Scientist: What surface of the target does this binder cover?

Colleague: A patch of strands, loops and a helix, mixing acidic and nonpolar side chains, on a dual OB-containing domain-containing protein from a Gammaproteobacteria bacterium. All structures and binding effects here are inferred by computation, not observed.

Scientist: The target sequence is: MEIKQFLCLARYEAAGGFRVAAMHFDGEILGPWARLQGAGKGGALSLNAVRYRNKSPARPLDVFVAPVEAATPKPPQNENLLVAERPRWRKVGTYPRELLGDLCSSPLELWSDQTSTKAGSYDRVLAPEAMELDSSLVLIELDRYIVDVTRRPVSDQHVVRVRFSHLEREYRLLLSEDVMRRRYARYSVGEYEIKRPTAACITLGPPGKQGRIKRIAALIPLDD

The starting 90-residue minibinder is: MTPRERSLAEVRRAKEELSRRYQDVILALRRDPEARLDREEVAEIGAAFQRLKERLGPHAGSPEAREINRELVADHRAFLAERRRRRAAR

Computed backbone of the complex, before any changes:
Amino acid sequence: MEIKQFLCLARYEAAGGFRVAAMHFDGEILGPWARLQGAGKGGALSLNAVRYRNKSPARPLDVFVAPVEAATPKPPQNENLLVAERPRWRKVGTYPRELLGDLCSSPLELWSDQTSTKAGSYDRVLAPEAMELDSSLVLIELDRYIVDVTRRPVSDQHVVRVRFSHLEREYRLLLSEDVMRRRYARYSVGEYEIKRPTAACITLGPPGKQGRIKRIAALIPLDD
Amino acid sequence: MTPRERSLAEVRRAKEELSRRYQDVILALRRDPEARLDREEVAEIGAAFQRLKERLGPHAGSPEAREINRELVADHRAFLAERRRRRAAR
Repeated sequence: MEIKQFLCLARYEAAGGFRVAAMHFDGEILGPWARLQGAGKGGALSLNAVRYRNKSPARPLDVFVAPVEAATPKPPQNENLLVAERPRWRKVGTYPRELLGDLCSSPLELWSDQTSTKAGSYDRVLAPEAMELDSSLVLIELDRYIVDVTRRPVSDQHVVRVRFSHLEREYRLLLSEDVMRRRYARYSVGEYEIKRPTAACITLGPPGKQGRIKRIAALIPLDD
Repeated sequence: MTPRERSLAEVRRAKEELSRRYQDVILALRRDPEARLDREEVAEIGAAFQRLKERLGPHAGSPEAREINRELVADHRAFLAERRRRRAAR
């Protein structure tokens, strides 16, 4: 077990709990990516596991240290790290917002853009295409996006998606960031446009009945 | 030369090659207000940047790796700034 330092880029809901998308950080060099997960089923972390001693949850731009037990790659999620809950994670600083944009990339596709679910756009990767992939985390820059709130047929909660354009392709992805998703899920059905430069952290999920789903794990303003 | 020093020398050479590509693209965009950056070229430059960042990771803490990283990030920042300027002008 080794205590390692990270920049948090997302804390998001997955597998009945949470995961953290981060980058290794030595104080100056950022990267590679890390997807922090727990030992439980699906690799989920409890909410308590992603909180510092003062009970504040990890959030984007936090610089923190955490106990890494092992690299646990599961292609295409080659970034997976098994982390322990003890010793408790510790916040050691905050990464400057004005430098965050330097971490963004511009992939032509988000892994593979061959198909869409019924409710999304370019939001999944099927098994044949996923076999060739070696990553599951990306940060891209947006000038604007739309929060799309729609009604579930058999639930009292709304579904929250994010629409955005990247390299002239229009995406519509599920939102998995917990605070923003829960806030917008209480909004009226509709579209809510956000016009600000933003870093979007996007994840490629585990295999499932509809393939591997792409989700927005964080939307981080690049401006004050 | 040690294996670590050889590895960093290879990373520096790749960074210098990418720096020349950044310079060429930025100059081309500035010379022609109607030029559009090819989506595929944007993606190739981004992938090259990410591969170099990944190759620097094992050298975390090295003063030479930090110098290479600072130069790489500065070039990437200039490229991103030029792209933002072009989008705003449209």

What happens with asparagine 69 to leucine and arginine 83 to methionine, in binder helix 3?

Colleague: This variant is expected to be a much weaker binder. Asn69 originally rests against target Ile29, and Arg83 hydrogen-bonds to target Ser106. The variant cannot be placed reliably, and neither edit can be blamed alone.

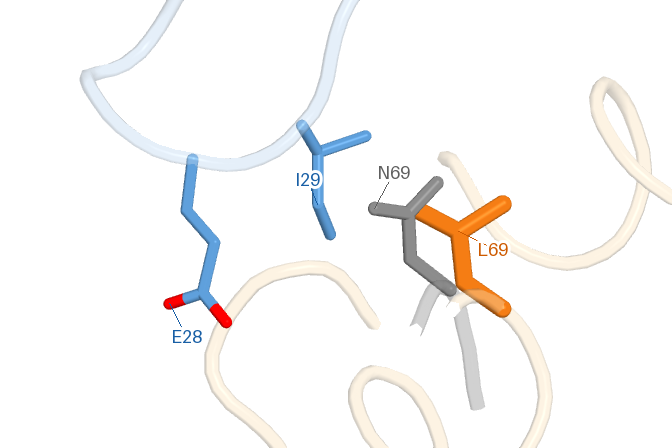
Asparagine 69 to leucine near target Glu28 and Ile29, with the old side chain gray, the new one orange and target residues blue. Only one of the repeated predictions is pictured each time, with dashes for its possible hydrogen bonds; the description keeps to bonds found in a majority of the models.

Scientist: And phenylalanine 49 to lysine, in helix 2?

Colleague: It comes out behind in the prediction. Phe49 only grazes target Asp102, whereas lysine hydrogen-bonds to the backbone of target Asp102 and Cys104. Those bonds may not repay the cost of partly burying a charge.

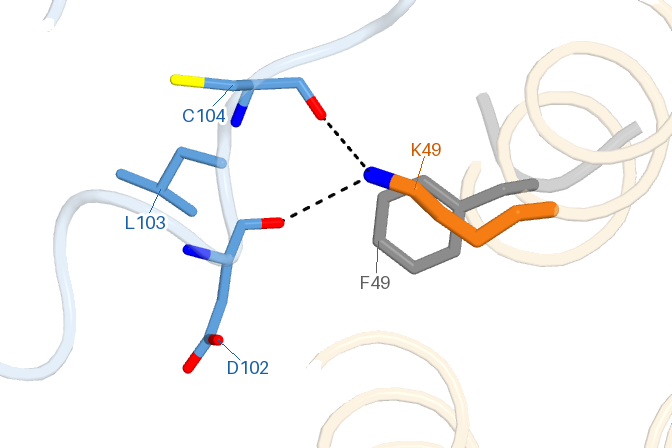
Phenylalanine 49 to lysine, with target Asp102, Leu103 and Cys104.

Scientist: What about lysine 53 to isoleucine in helix 2, with arginine 77 to glutamate in helix 3?

Colleague: The pair underperforms badly in silico. Lys53 hydrogen-bonds to the backbone of target Leu30, and Arg77 forms a salt bridge with target Asp102. The new arrangement is uncertain, but isoleucine's side chain cannot hydrogen-bond, and glutamate could repel aspartate.

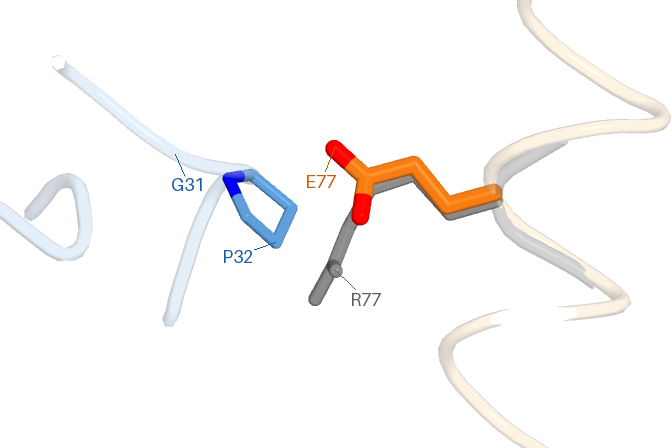
Arginine 77 to glutamate, with target Gly31 and Pro32 and the old binder overlaid on the new pose.

Scientist: Arginine 70 to glutamate and arginine 77 to leucine, both in helix 3?

Colleague: Together they are expected to hurt greatly. The arginines pair with target Glu28 and Asp102, respectively. No dependable placement emerges, plausibly because neither replacement complements those acids.

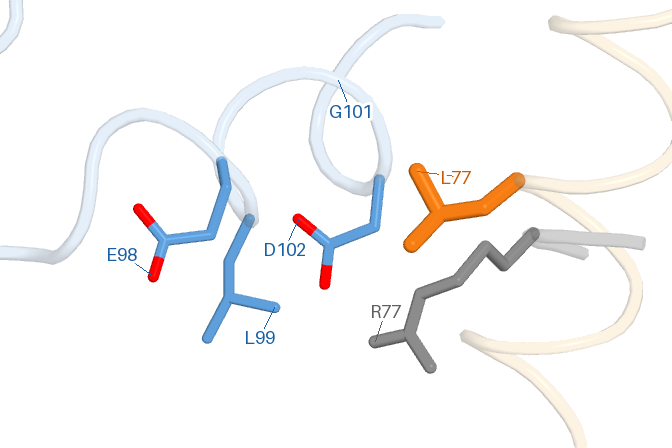
Arginine 77 to leucine, with target Glu98, Leu99, Gly101 and Asp102.

Scientist: How does alanine 60 to tyrosine fare?

Colleague: It falls far behind in the prediction. Ala60, in the loop between binder helices 2 and 3, sits against target Asp26. A bulky ring may not fit there, though its position is unresolved.

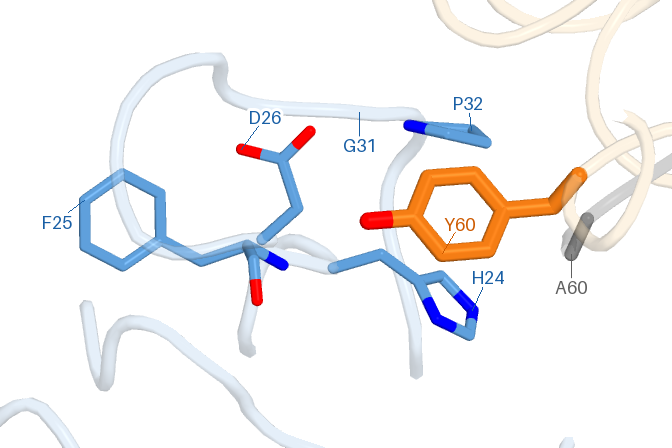
Alanine 60 to tyrosine, with target His24, Phe25 and Asp26 and the old binder overlaid on the new pose.

Scientist: And arginine 39 to methionine in helix 2, with arginine 70 to serine?

Colleague: A much weaker binder is expected. Arg39 touches target Leu108, Leu167 and Glu168 and hydrogen-bonds to the Leu167 backbone, while Arg70 pairs with target Glu28. Losing these polar links may explain why the variant finds no convincing fit.

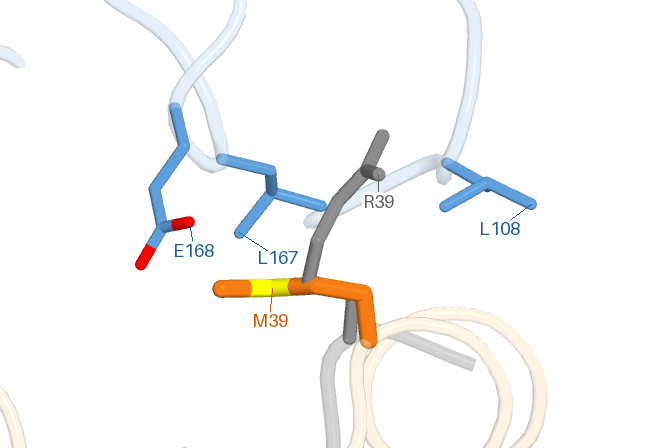
Arginine 39 to methionine, with target Leu108, Leu167 and Glu168.

Scientist: What about serine 62 to aspartate, in the binder's loop?

Colleague: It comes out ahead in the prediction and becomes the working design. Neither residue keeps steady contact with the target, so contacts do not explain the gain.

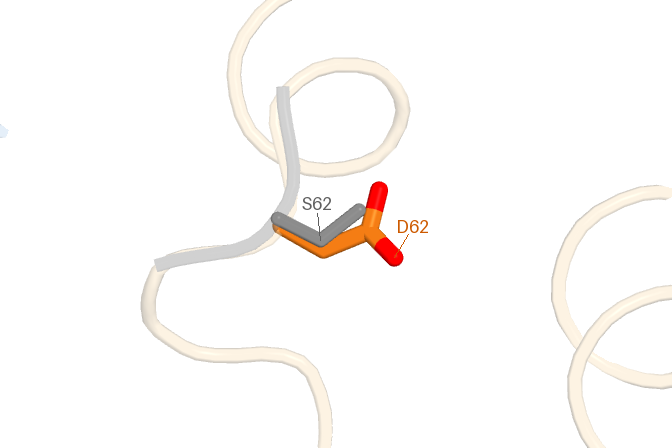
Serine 62 to aspartate, with no target residue close enough to draw.

Scientist: Alanine 65 to arginine, in helix 3?

Colleague: That is expected to hurt severely. Ala65 just brushes target Ile29. A long, charged side chain might crowd that spot, but the modelled complex is too uncertain to tell.

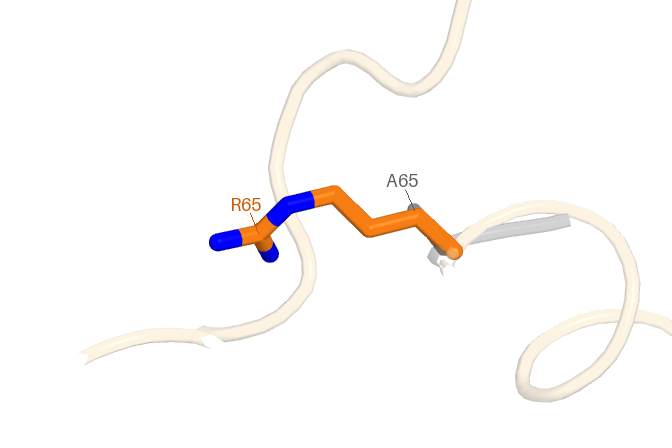
Alanine 65 to arginine, with the old binder overlaid on the new pose and no target residue near enough to draw.

Scientist: And lysine 53 to isoleucine with arginine 66 to glutamine?

Colleague: This variant trails the working design by a wide margin in silico. Lys53 bonds to the backbone of target Leu30. Arg66, in helix 3, forms salt bridges with target Asp26 and Glu28. There is no trustworthy new pose, but removing positive charges near this acidic loop is a plausible cost.

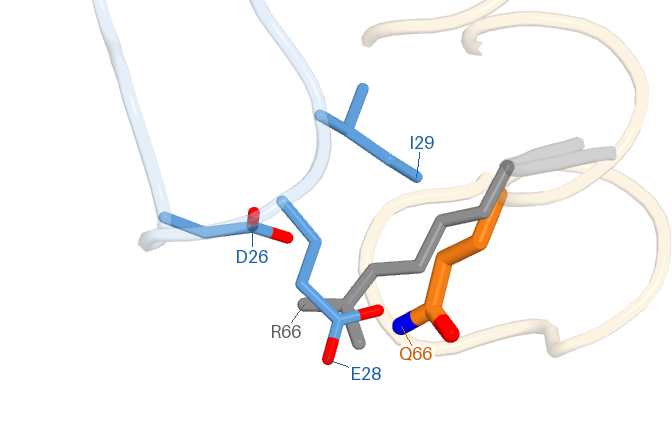
Arginine 66 to glutamine, with target Asp26, Glu28 and Ile29.

Scientist: How about arginine 39 to glutamine?

Colleague: It is expected to be a weaker binder. Glutamine loses the backbone hydrogen bond to target Leu167 and only skims target Leu108, Leu167 and Glu168. The looser fit may contribute.

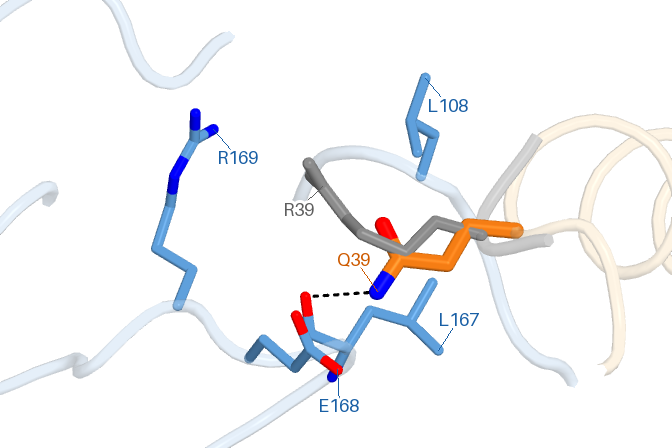
Arginine 39 to glutamine, with target Leu108, Leu167, Glu168 and Arg169.

Scientist: Glycine 57 to phenylalanine, in helix 2?

Colleague: It outperforms the working design in silico and is carried forward. Glycine scarcely reaches target Gly31 and Pro32, whereas the ring nestles against both, plus target His24, Phe25, Asp26 and Ile29. Burying this surface probably outweighs the contacts lost elsewhere: binder Arg39 with target Glu168, binder Gln50 with target Ser105, and binder Gly61 with target Asp26.

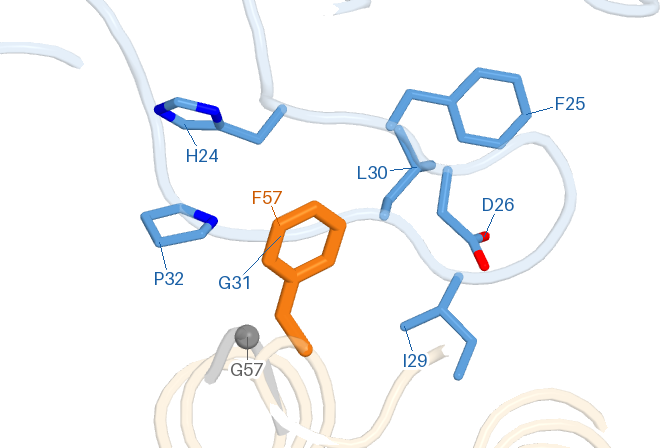
Glycine 57 to phenylalanine, with target His24, Phe25, Asp26, Ile29, Gly31 and Pro32.

Scientist: What about alanine 43 to serine and phenylalanine 57 to arginine, both in helix 2?

Colleague: They come out far behind in the prediction. Ala43 touches target Pro107 and Leu108; serine keeps Leu108 and bonds to its backbone. Arg57 retains only target Gly31 and Pro32 from the ring's patch, and binder Glu54 and Ala60 lose their contacts. Losing the ring is the likelier cause, though the edits are not separated.

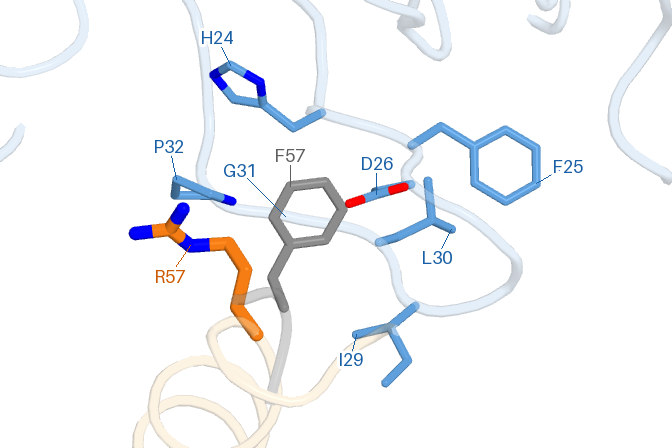
Phenylalanine 57 to arginine, with target His24, Phe25, Ile29, Gly31 and Pro32.

Scientist: And arginine 66 to lysine with asparagine 69 to leucine?

Colleague: The pair is expected to hurt considerably. Lysine keeps the salt bridge to target Glu28 but not to Asp26, and binder Arg70 loses its bridge to target Glu28. Leucine touches target Ile29, as asparagine does. Poorer charge pairing may be responsible, but leucine could also contribute.

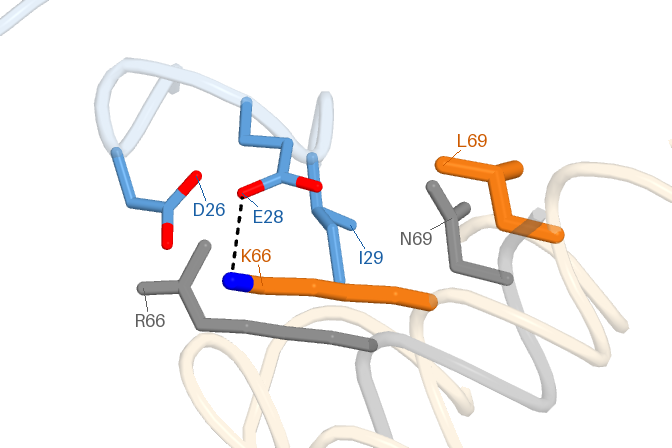
Arginine 66 to lysine and asparagine 69 to leucine, with target Asp26, Glu28 and Ile29.

Scientist: Lysine 53 to arginine, with arginine 87 to leucine in helix 3?

Colleague: This is expected to be a stronger binder, and both edits join the working design. Lys53 by now only leans on target Leu30; arginine also hydrogen-bonds to its backbone. Leu87 gives up a salt bridge to target Asp143 and makes no lasting contact, while binder Arg39 regains target Glu168. Arginine's reach may help, but neither edit can take sole credit.

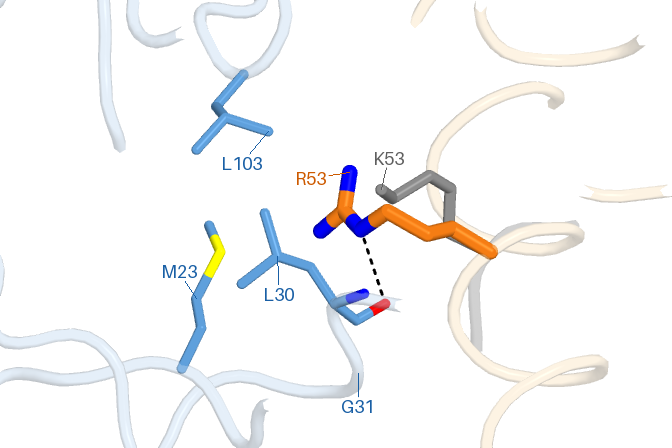
Lysine 53 to arginine, with target Met23, Leu30, Gly31 and Leu103.

Scientist: How does arginine 39 to proline fare?

Colleague: It comes out about level in the prediction and is not adopted. Proline still touches target Leu167 but lacks arginine's hydrogen bond there and its salt bridge to target Glu168. The contacts do not explain why proline is tolerated when glutamine, in an earlier design, is not.

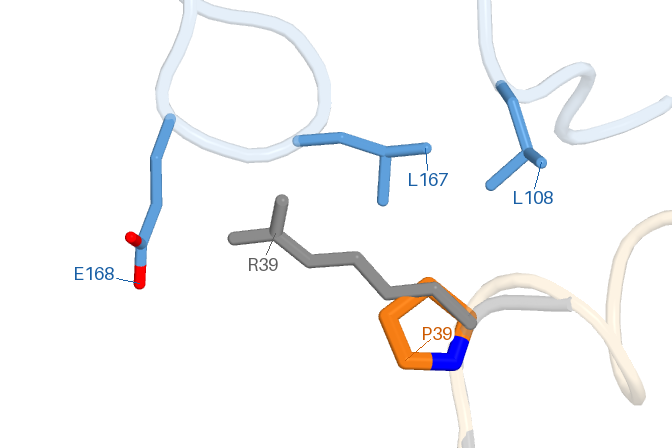
Arginine 39 to proline, with target Leu108, Leu167 and Glu168.

Scientist: And phenylalanine 49 to leucine with arginine 77 to lysine?

Colleague: Little changes in silico, so the working design stays. Leucine drops a faint contact with target Asp102, while lysine preserves the salt bridge to it. Binder Arg53 loses its hydrogen bond, perhaps offset by binder Gln50, Leu56 and His76 engaging target Gly31, Ile29 and Asp102, respectively.

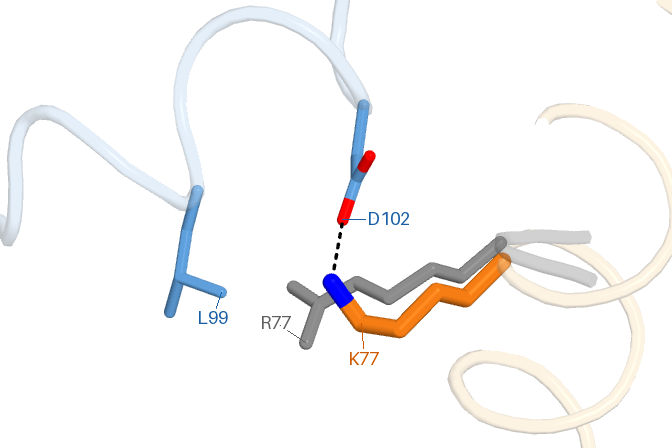
Arginine 77 to lysine, with target Leu99 and Asp102.

Scientist: Which design is best overall?

Colleague: The one combining serine 62 to aspartate, glycine 57 to phenylalanine, lysine 53 to arginine and arginine 87 to leucine. It comes out far ahead of the start in the prediction, with a confidently modelled interface.

Its sequence is: MTPRERSLAEVRRAKEELSRRYQDVILALRRDPEARLDREEVAEIGAAFQRLRERLFPHAGDPEAREINRELVADHRAFLAERRRRLAAR

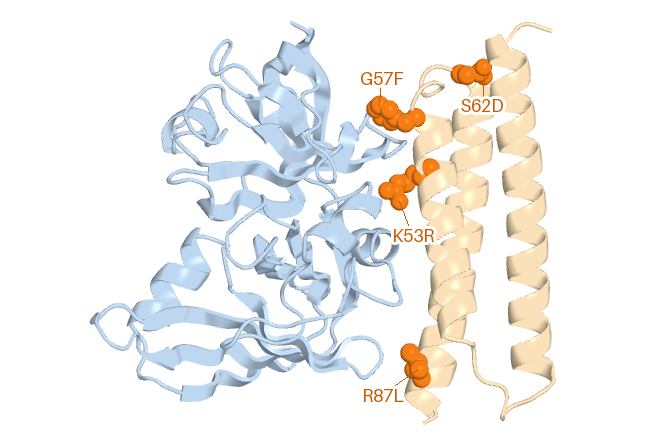
The whole final complex, with the target pale blue, the binder pale orange and side chains that differ from the start as orange spheres.

Scientist: So what does this target want from a binder?

Colleague: The predictions favor an aromatic ring at binder position 57, covering the target patch around Phe25, Ile29 and Pro32. They also favor positive charges facing the target's acids: binder Arg66 and Arg70 at target Glu28, and arginine or lysine at binder position 77 for target Asp102. Binder Arg53 offers a hydrogen bond to target Leu30, though its benefit appears only alongside binder Leu87, and binder Asp62 is favored without steady contact. At binder position 39, arginine and proline both serve.

The predictions argue against tyrosine at binder position 60, arginine at 65, lysine at 49 and glutamine at 39. They also disfavor every variant that removes the positive charge at binder position 66, 70 or 77, although that evidence comes entirely from paired edits.